# A nanobody against a putative phage associated protein

Target sequence (putative phage associated protein, possibly a single domain): MPTITRKVNPRNQVGATPWGNSHKLQYPLRTAANGGAIDADSSAPIAIGDKVRLGRIPAGSLLADSLMVISTAFTAGVTANIGFEYIDGVDSTAAPQDDDYFAAAAVLSSAALLRKTTPTMPVTLPKDAWLIATFAGANNAKVARLDMVLSLASEGVA

Starting nanobody, 124 residues: QVKLEESGGGSVQTGGSLRLTCAASGRDSSIKAIGWFRQAPGKEREFVSGIKWRRGLTGYADSVKGRFTISRDNAKNTVDLQMNSLKPEDTAIYYCAASKYFFGRLYEGLVEYWGQGTQVTVSS

Folding the sequences together gives this model.
Amino acid sequence: MPTITRKVNPRNQVGATPWGNSHKLQYPLRTAANGGAIDADSSAPIAIGDKVRLGRIPAGSLLADSLMVISTAFTAGVTANIGFEYIDGVDSTAAPQDDDYFAAAAVLSSAALLRKTTPTMPVTLPKDAWLIATFAGANNAKVARLDMVLSLASEGVA
Amino acid sequence: QVKLEESGGGSVQTGGSLRLTCAASGRDSSIKAIGWFRQAPGKEREFVSGIKWRRGLTGYADSVKGRFTISRDNAKNTVDLQMNSLKPEDTAIYYCAASKYFFGRLYEGLVEYWGQGTQVTVSS
């Protein structure tokens, strides 16, 4: 199954601040008319079983919450799991990789605003990870957009 | 590498019950779900039921909802399919399947490991 990697924009990173230790990272995914990811290492239509790496989650991040914004619907029937996997390809017993950590079989075929849909405990990542979306249900064949907004905490002292 | 072995197949009359067991041996930490497909004579293989290992989420084909129940036993490393109220159209070879992904169901093209299959026959 192909893995599709988005081009990462490092300017989206925010450091710890004196008034708090939480921050948000935004991970857009746009698709072209043929249904393929824009600004990625593949432009082929996103198909059932495809995994899209939306961007990086830094080591040390506490995974607290997420918001998924679907501003332009995907093709009817398209669903996705939203989760994470480690960049080095090696799992962790302390924080096991989880392809549906943030969302399981989320419906992408309607515009929506969805908070984290899974009852998973907060975990602190021991190492850098990919935020991933794994697609199912149908192949995408249209222009679409979703944004994942992660609410993260990091160790900080005010 | 995972090896899947099915058991529990056989013949029953309409309305009867059978319990299938899939025993998984070996290790592949990428496998997240185990389930069942079936193939009736002259038909394509179809999804029956699946279970996500970590959280116990289950899925069923519409044709078996309410009659079949999938469960797991982590100590024995087995997955059971309890089949009640069996009908002649449930007659098929039943295959255990293991997959990296679970989307409320398994997709045949995403299955990493297959069992050998066990025959279930439901007579009128």

The site combined an acidic loop of the target, around D98, D99 and D100, with a largely uncharged strand surface that included G49, N81 and T134 to A136. All structures and binding effects described here came from calculation rather than experiment. Residues are numbered sequentially along each chain, not by an antibody scheme.

In the starting design, K52 of the binder's CDR2 formed salt bridges with target D98 and D100, and R55 paired with D100. In CDR3, Y101 lay against target M1 and T134, F102 made a backbone hydrogen bond to N81, and F103 covered N81, T134, F135 and A136. Binder Y107 rested on A136 and hydrogen-bonded to the backbone of G137, while L110 touched M1 and G49. Each trial changed the binder and was compared with the template, the best design up to that point.

## CDR2 and the acidic loop

Trial 1 combined K52->S and R55->N in CDR2 with Y101->L and Y107->F in CDR3. In a word, predicted binding was worse. The variant could not be placed reliably, so its contacts were unknown. It had lost both positive charges facing target D98 and D100, the ring against T134 and the hydroxyl near G137. Any of these losses could have mattered, and the starting design remained the template.

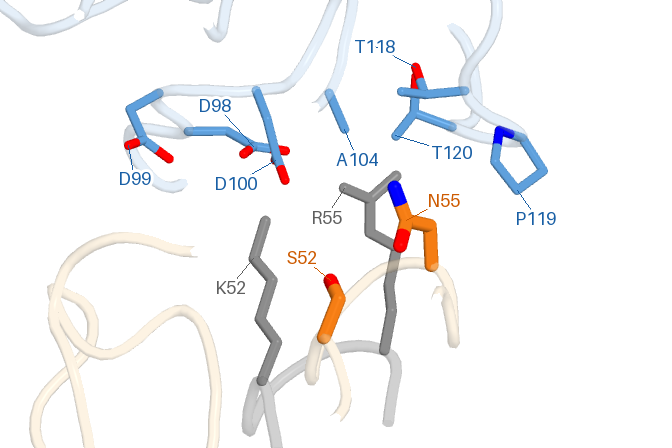
Binder changes R55->N and K52->S near target D98, D99 and D100, with old side chains in gray, new ones in orange and target residues in blue. Each close-up shows one of several predicted models, with close polar atoms joined by dashes; a bond that most other predictions lack is treated as absent in the text.

Trial 2 introduced W53->F, R54->L and L57->R in CDR2, and G104->L in CDR3. Relative to the template, the set raised predicted affinity. None of these positions had held a steady contact before, and F53 still did not. L54 now lay against target P96 and D98, R57 formed a salt bridge with D100 and leaned on T118, and L104 covered target A104 and A105. Elsewhere in the binder, K52 gained a salt bridge with D99, while R55 lost its pairing with D100 and L110 left G49. New nonpolar contact and a well-placed charge offered a plausible explanation, although this trial could not divide the credit. The variant became the template.

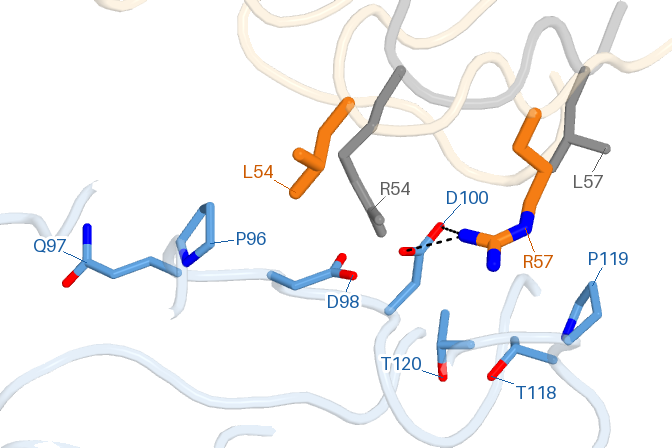
Binder changes L57->R and R54->L beside target P96, D98, D100 and T118.

Trial 3 paired R55->Y in CDR2 with G109->E in CDR3. For binding to the target, the pair was predicted to be beneficial. R55 had been salt-bridged to target D98 and resting on T120, and the tyrosine kept only the T120 contact. E109 grazed target I48, where the glycine had made no steady contact, and binder L110 also settled against I48. With K52 and R57 already serving the aspartates, another positive charge may have been dispensable. Neither change was tested alone, and both were carried forward.

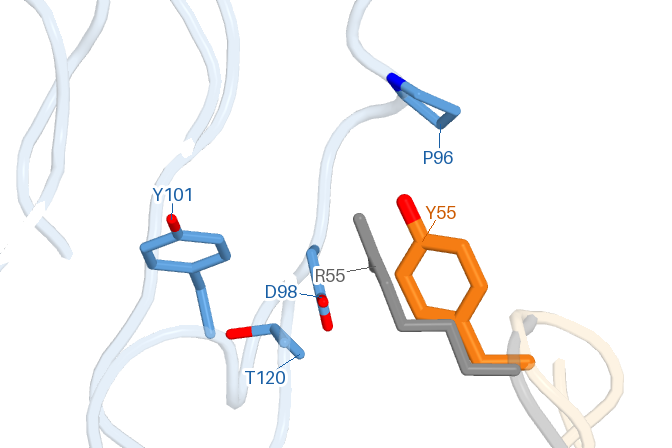
Binder change R55->Y with target P96, D98 and T120.

## The CDR3 base and the contact loops

Trial 4 made the single change K100->R near the start of CDR3. The variant's predicted affinity stayed about the same. Neither side chain held a steady contact with the target, so exchanging one long cation for another probably altered little. The template kept K100.

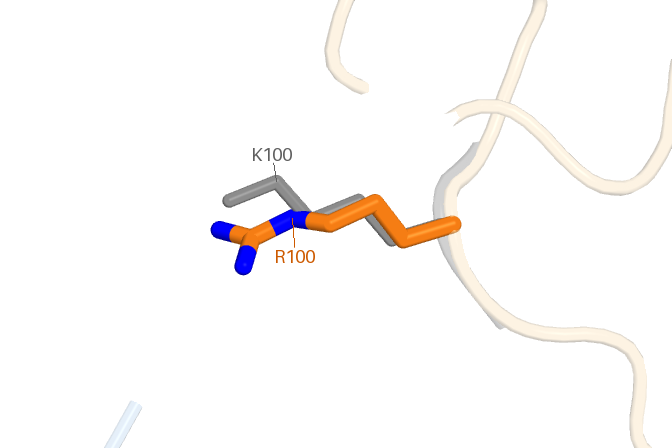
Binder change K100->R, with no target residue near enough to be drawn.

Trial 5 combined K32->R in CDR1, L54->K and Y55->R in CDR2, and E109->G in CDR3. The predicted result was much worse, and no dependable binding pose emerged. In the template, K32 had no steady contact, L54 lay on target P96 and D98, Y55 lay on T120, and E109 only brushed I48. The changes made the binder more positive, which might seem to suit an acidic loop, but they also replaced the leucine and tyrosine that packed around it. Extra charge apparently did not make up for what was lost, and the set was discarded.

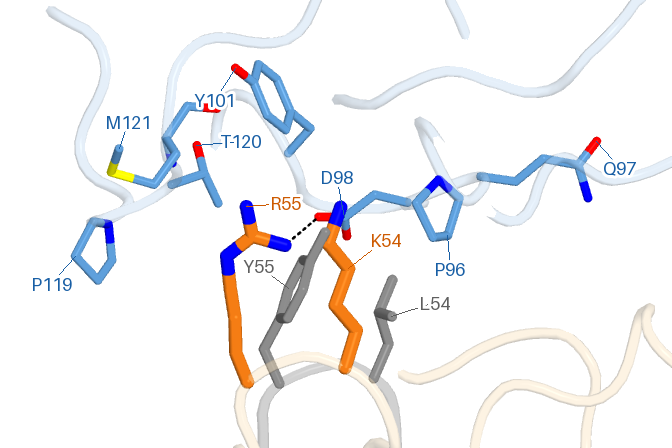
Binder changes Y55->R and L54->K near target P96, D98 and T120.

Trial 6 introduced L54->D in CDR2 with Y101->P, F103->Y and L110->V in CDR3. Against the template, these changes sharply lowered expected affinity. The pose was too uncertain to read, but the old contacts suggested several risks. An aspartate at 54 would put a negative charge beside target D98. Proline would remove the ring against M1 and T134 and constrain the CDR3 backbone. Tyrosine would add a hydroxyl to the close contact with N81 and T134 to A136, and valine would shorten the reach toward I48 and G49. None was kept.

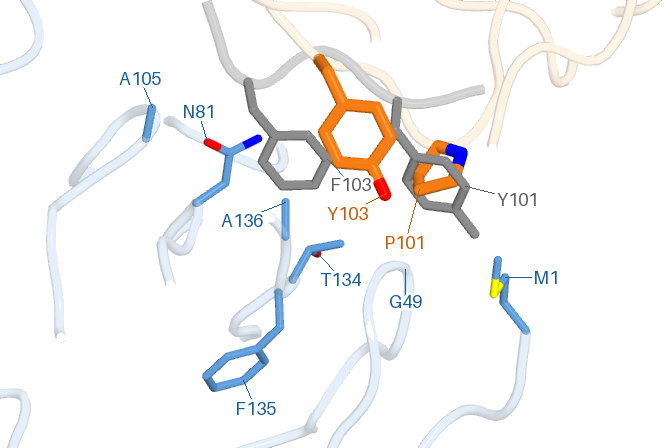
Binder changes F103->Y and Y101->P, laid onto the earlier design's pose, with target M1, N81, T134, F135 and A136.

## The alanine patch and the aspartates

Trial 7 reverted a single CDR3 position with L104->G. The change was predicted to be strongly detrimental to binding. The leucine had covered target A104 and A105, whereas glycine made no steady contact, and binder K52 also stopped packing against D100. Alanines present small nonpolar surfaces that a larger aliphatic side chain can bury, and glycine may additionally have loosened the loop. Because it was made alone, this change showed that L104 contributed substantially to the modelled interaction. The leucine was retained.

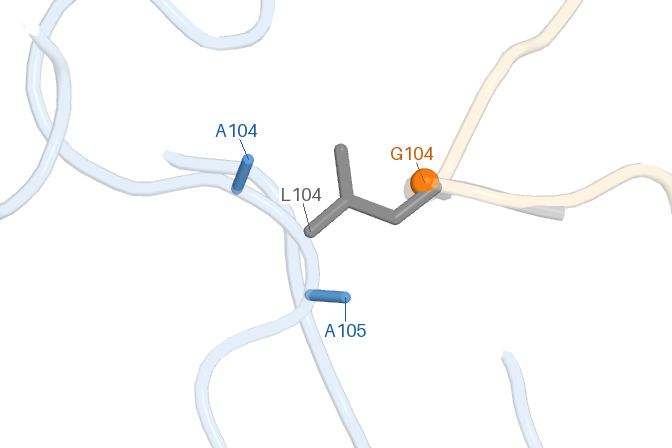
Binder change L104->G opposite target A104 and A105.

Trial 8 paired R57->G in CDR2 with Y107->I in CDR3. The variant's computed affinity decreased greatly, and its position on the target was unresolved. Glycine could supply neither the salt bridge to target D100 nor the contact with T118, and isoleucine replaced the flat ring that had lain over A136 and G137. Both parts of the interface were disturbed at once, so the loss could not be assigned to either. The template was unchanged.

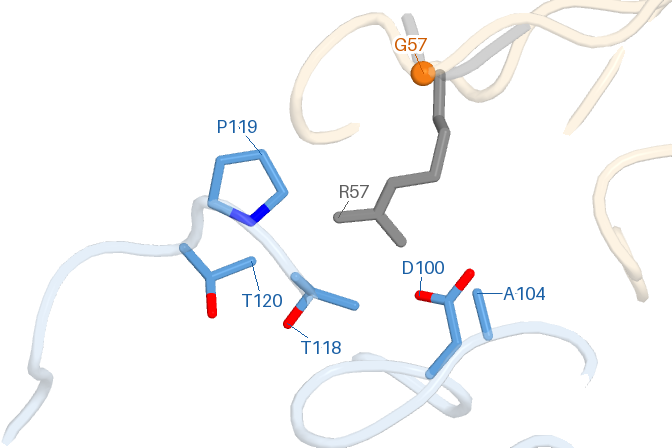
Binder change R57->G near target D100 and T118.

Trial 9 combined Y55->R with L104->G. Put simply, the prediction was worse. R55 kept the contact with target T120 and formed salt bridges with D98 and D100, while G104 again left target A104 and A105 uncovered. The decline was smaller than with L104->G alone, which suggested that the arginine offered some compensation in this setting. Its salt bridges did not restore the level of the template, and the pair was dropped.

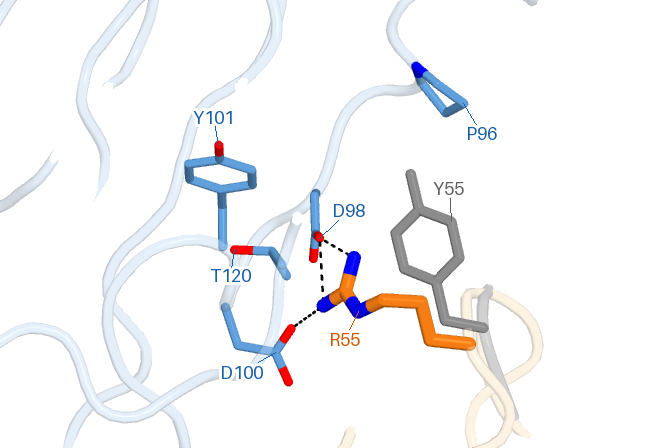
Binder change Y55->R with target D98, D100 and T120.

Trial 10 introduced K52->D and R57->N in CDR2, with F102->H and L110->H in CDR3. Compared with the template, the set lowered predicted affinity steeply and gave no trustworthy pose. K52 had paired with target D98, D99 and D100, so an aspartate there would be expected to turn attraction into repulsion. Asparagine removed the other charge directed at D100. The histidines made the side chain at 102, whose backbone had bonded to N81, more polar, and did the same at the contact with I48 and G49. Charge reversal was a likely contributor but was not isolated, and the variant was set aside.

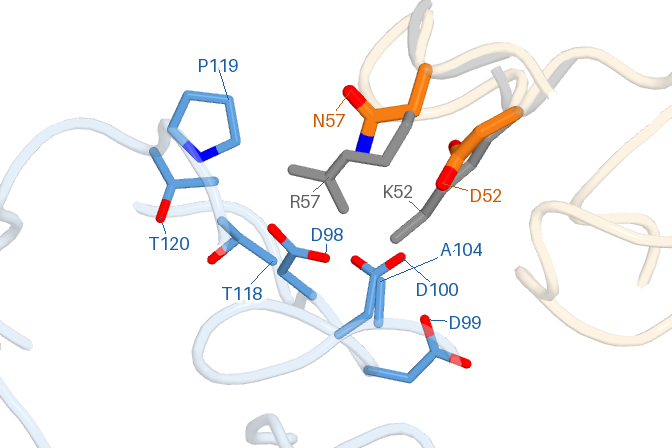
Binder changes R57->N and K52->D, laid onto the earlier design's pose, near target D98, D99, D100 and T118.

Trial 11 tested R57->H alone. In terms of target binding, the change was modelled as detrimental. The arginine's salt bridge with target D100 and its contact with T118 gave way to a marginal touch on D100, and binder K52 no longer packed against that aspartate. Histidine is shorter than arginine and mostly uncharged at neutral pH, so the position appeared to need reach, positive charge or both. R57 stayed in the template.

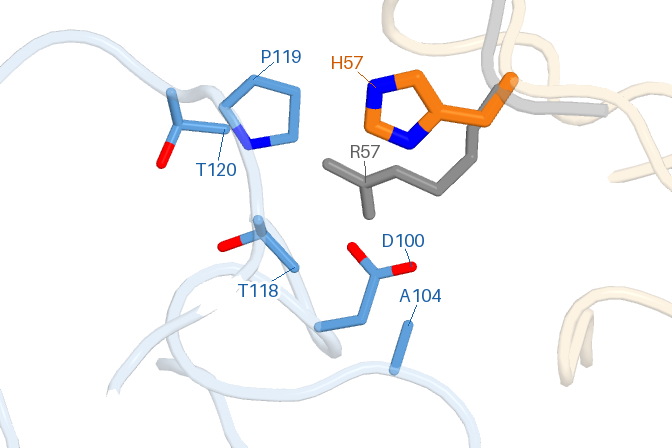
Binder change R57->H beside target D100 and T118.

## CDR3 and the strand surface

Trial 12 made the change S99->A at the base of CDR3. The variant's predicted affinity increased. Neither residue made a steady contact with the target, so the contacts did not explain the gain. An effect on how the loop was supported was possible but unproven. A99 was carried into the template.

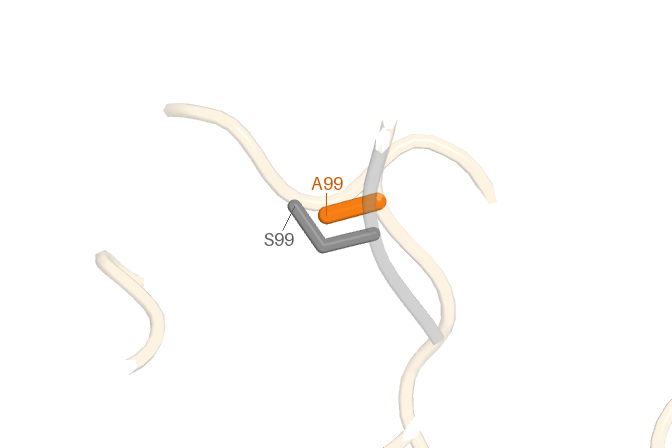
Binder change S99->A, with no target residue within drawing distance.

Trial 13 repeated K100->R on the updated template. The computed effect was essentially neutral. The lysine had just grazed target M1, and the arginine made no steady contact, suggesting that this light touch counted for little. K100 was left in place.

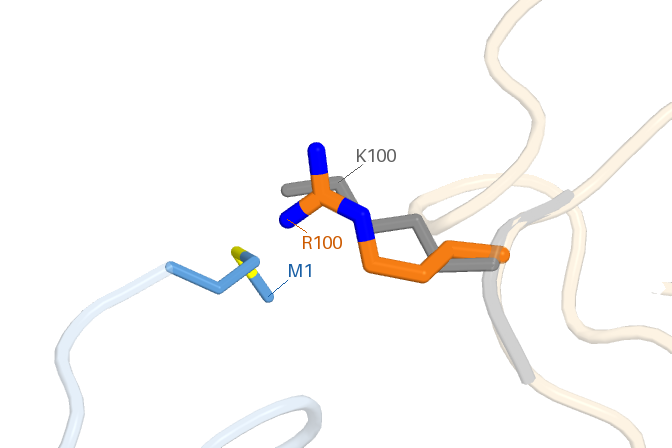
Binder change K100->R near target M1.

Trial 14 combined L54->R in CDR2 with F102->Y, F103->I and L110->D in CDR3. With the template as the baseline, expected affinity fell a long way, and no binding mode could be assigned with confidence. Isoleucine removed the broad ring that had spanned target N81 and T134 to A136. Charged residues replaced the leucines against P96 and D98 and against I48 and G49. The tyrosine at 102 could in principle have kept the backbone bond to N81, but its own effect was unknown. The changes were not adopted.

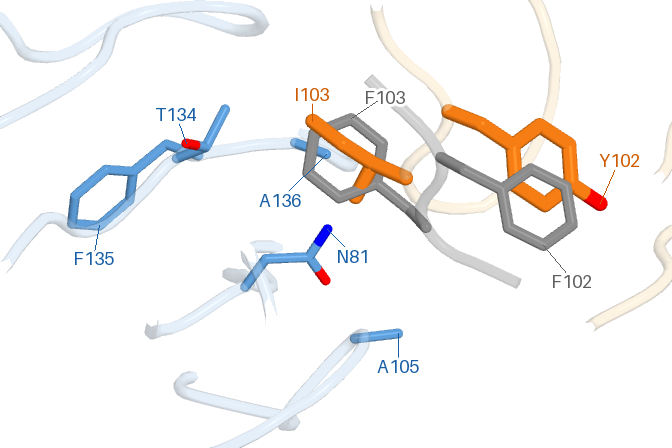
Binder changes F103->I and F102->Y with target N81, T134, F135 and A136.

Trial 15 paired Y101->W with L104->A, both in CDR3. For binding, the combination was predicted to be highly detrimental. The tyrosine had rested on target T134, and the larger tryptophan reached M1 and D99 as well. Meanwhile, the alanine only skimmed target A105, where leucine had covered both A104 and A105. The loss agreed with the glycine variants in pointing to a need for bulk at binder position 104, although the tryptophan may also have contributed. The template was retained.

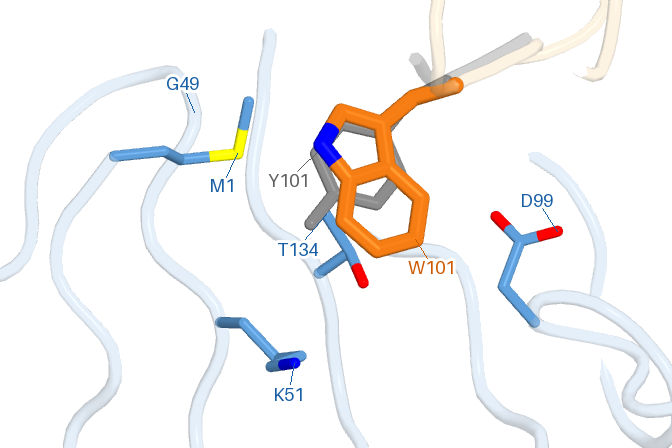
Binder change Y101->W among target M1, D99 and T134.

Trial 16 introduced Y55->S in CDR2 with F103->Y, E109->Y and L110->M in CDR3. The variant's modelled affinity dropped markedly, and its pose was unreliable. Serine removed the ring against target T120, while the changes at 109 and 110 altered the side chains facing I48 and G49. F103->Y again added a hydroxyl near N81 and A136, but it had only ever been tested alongside other changes, so its role remained uncertain. The set was not kept.

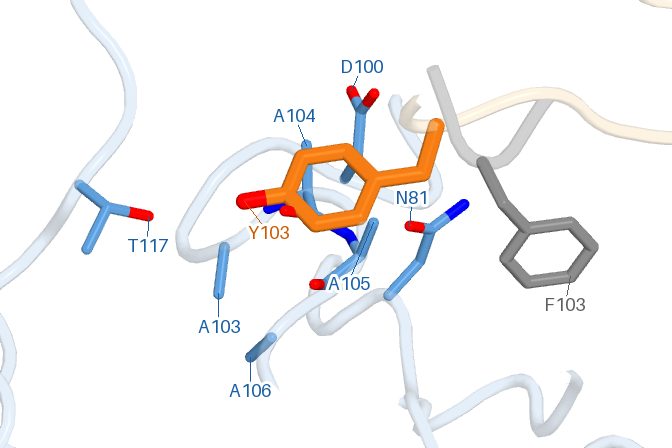
Binder change F103->Y, laid onto the earlier design's pose, near target N81, A104 and A105.

## The resulting interface

The best design overall came from trial 12 and carried W53->F, R54->L, R55->Y, L57->R, S99->A, G104->L and G109->E. It was predicted to bind far better than the starting nanobody, with moderate confidence in the modelled interface.

Final sequence: QVKLEESGGGSVQTGGSLRLTCAASGRDSSIKAIGWFRQAPGKEREFVSGIKFLYGRTGYADSVKGRFTISRDNAKNTVDLQMNSLKPEDTAIYYCAAAKYFFLRLYEELVEYWGQGTQVTVSS

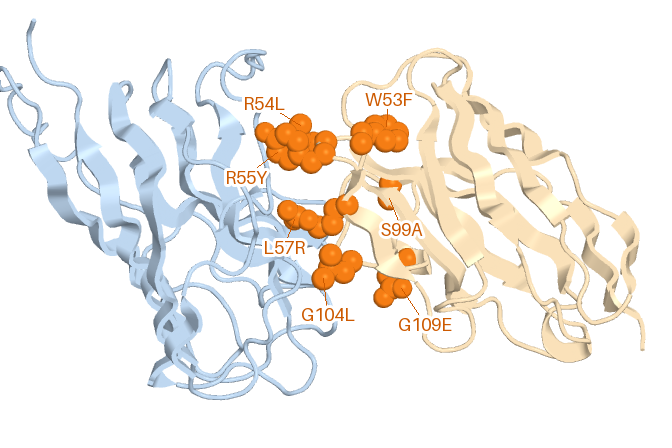
The final complex, with the target in pale blue, the binder in pale orange and side chains that differ from the start as orange spheres.

The predictions favored a binder that met the acidic loop with long, positive side chains and covered the neighboring surface with nonpolar ones. Single changes gave the firmest support to a bulky aliphatic residue at binder position 104, over target A104 and A105, and to arginine at 57, reaching D100 and T118. They also favored alanine over serine at 99, and did not distinguish lysine from arginine at 100.

Support for the other positions came from contacts and combined changes. In CDR2, the favored arrangement had K52 facing target D98 to D100, L54 against P96 and D98, and Y55 on T120. In CDR3, it had aromatic rings at 101, 103 and 107 along target T134 to G137, the backbone of F102 bonded to N81, and L110 against I48 and G49. The predictions argued against shrinking position 104 or removing the charge at 57 and, less directly, against acidic residues facing the aspartates or charged replacements for the leucines at 54 and 110.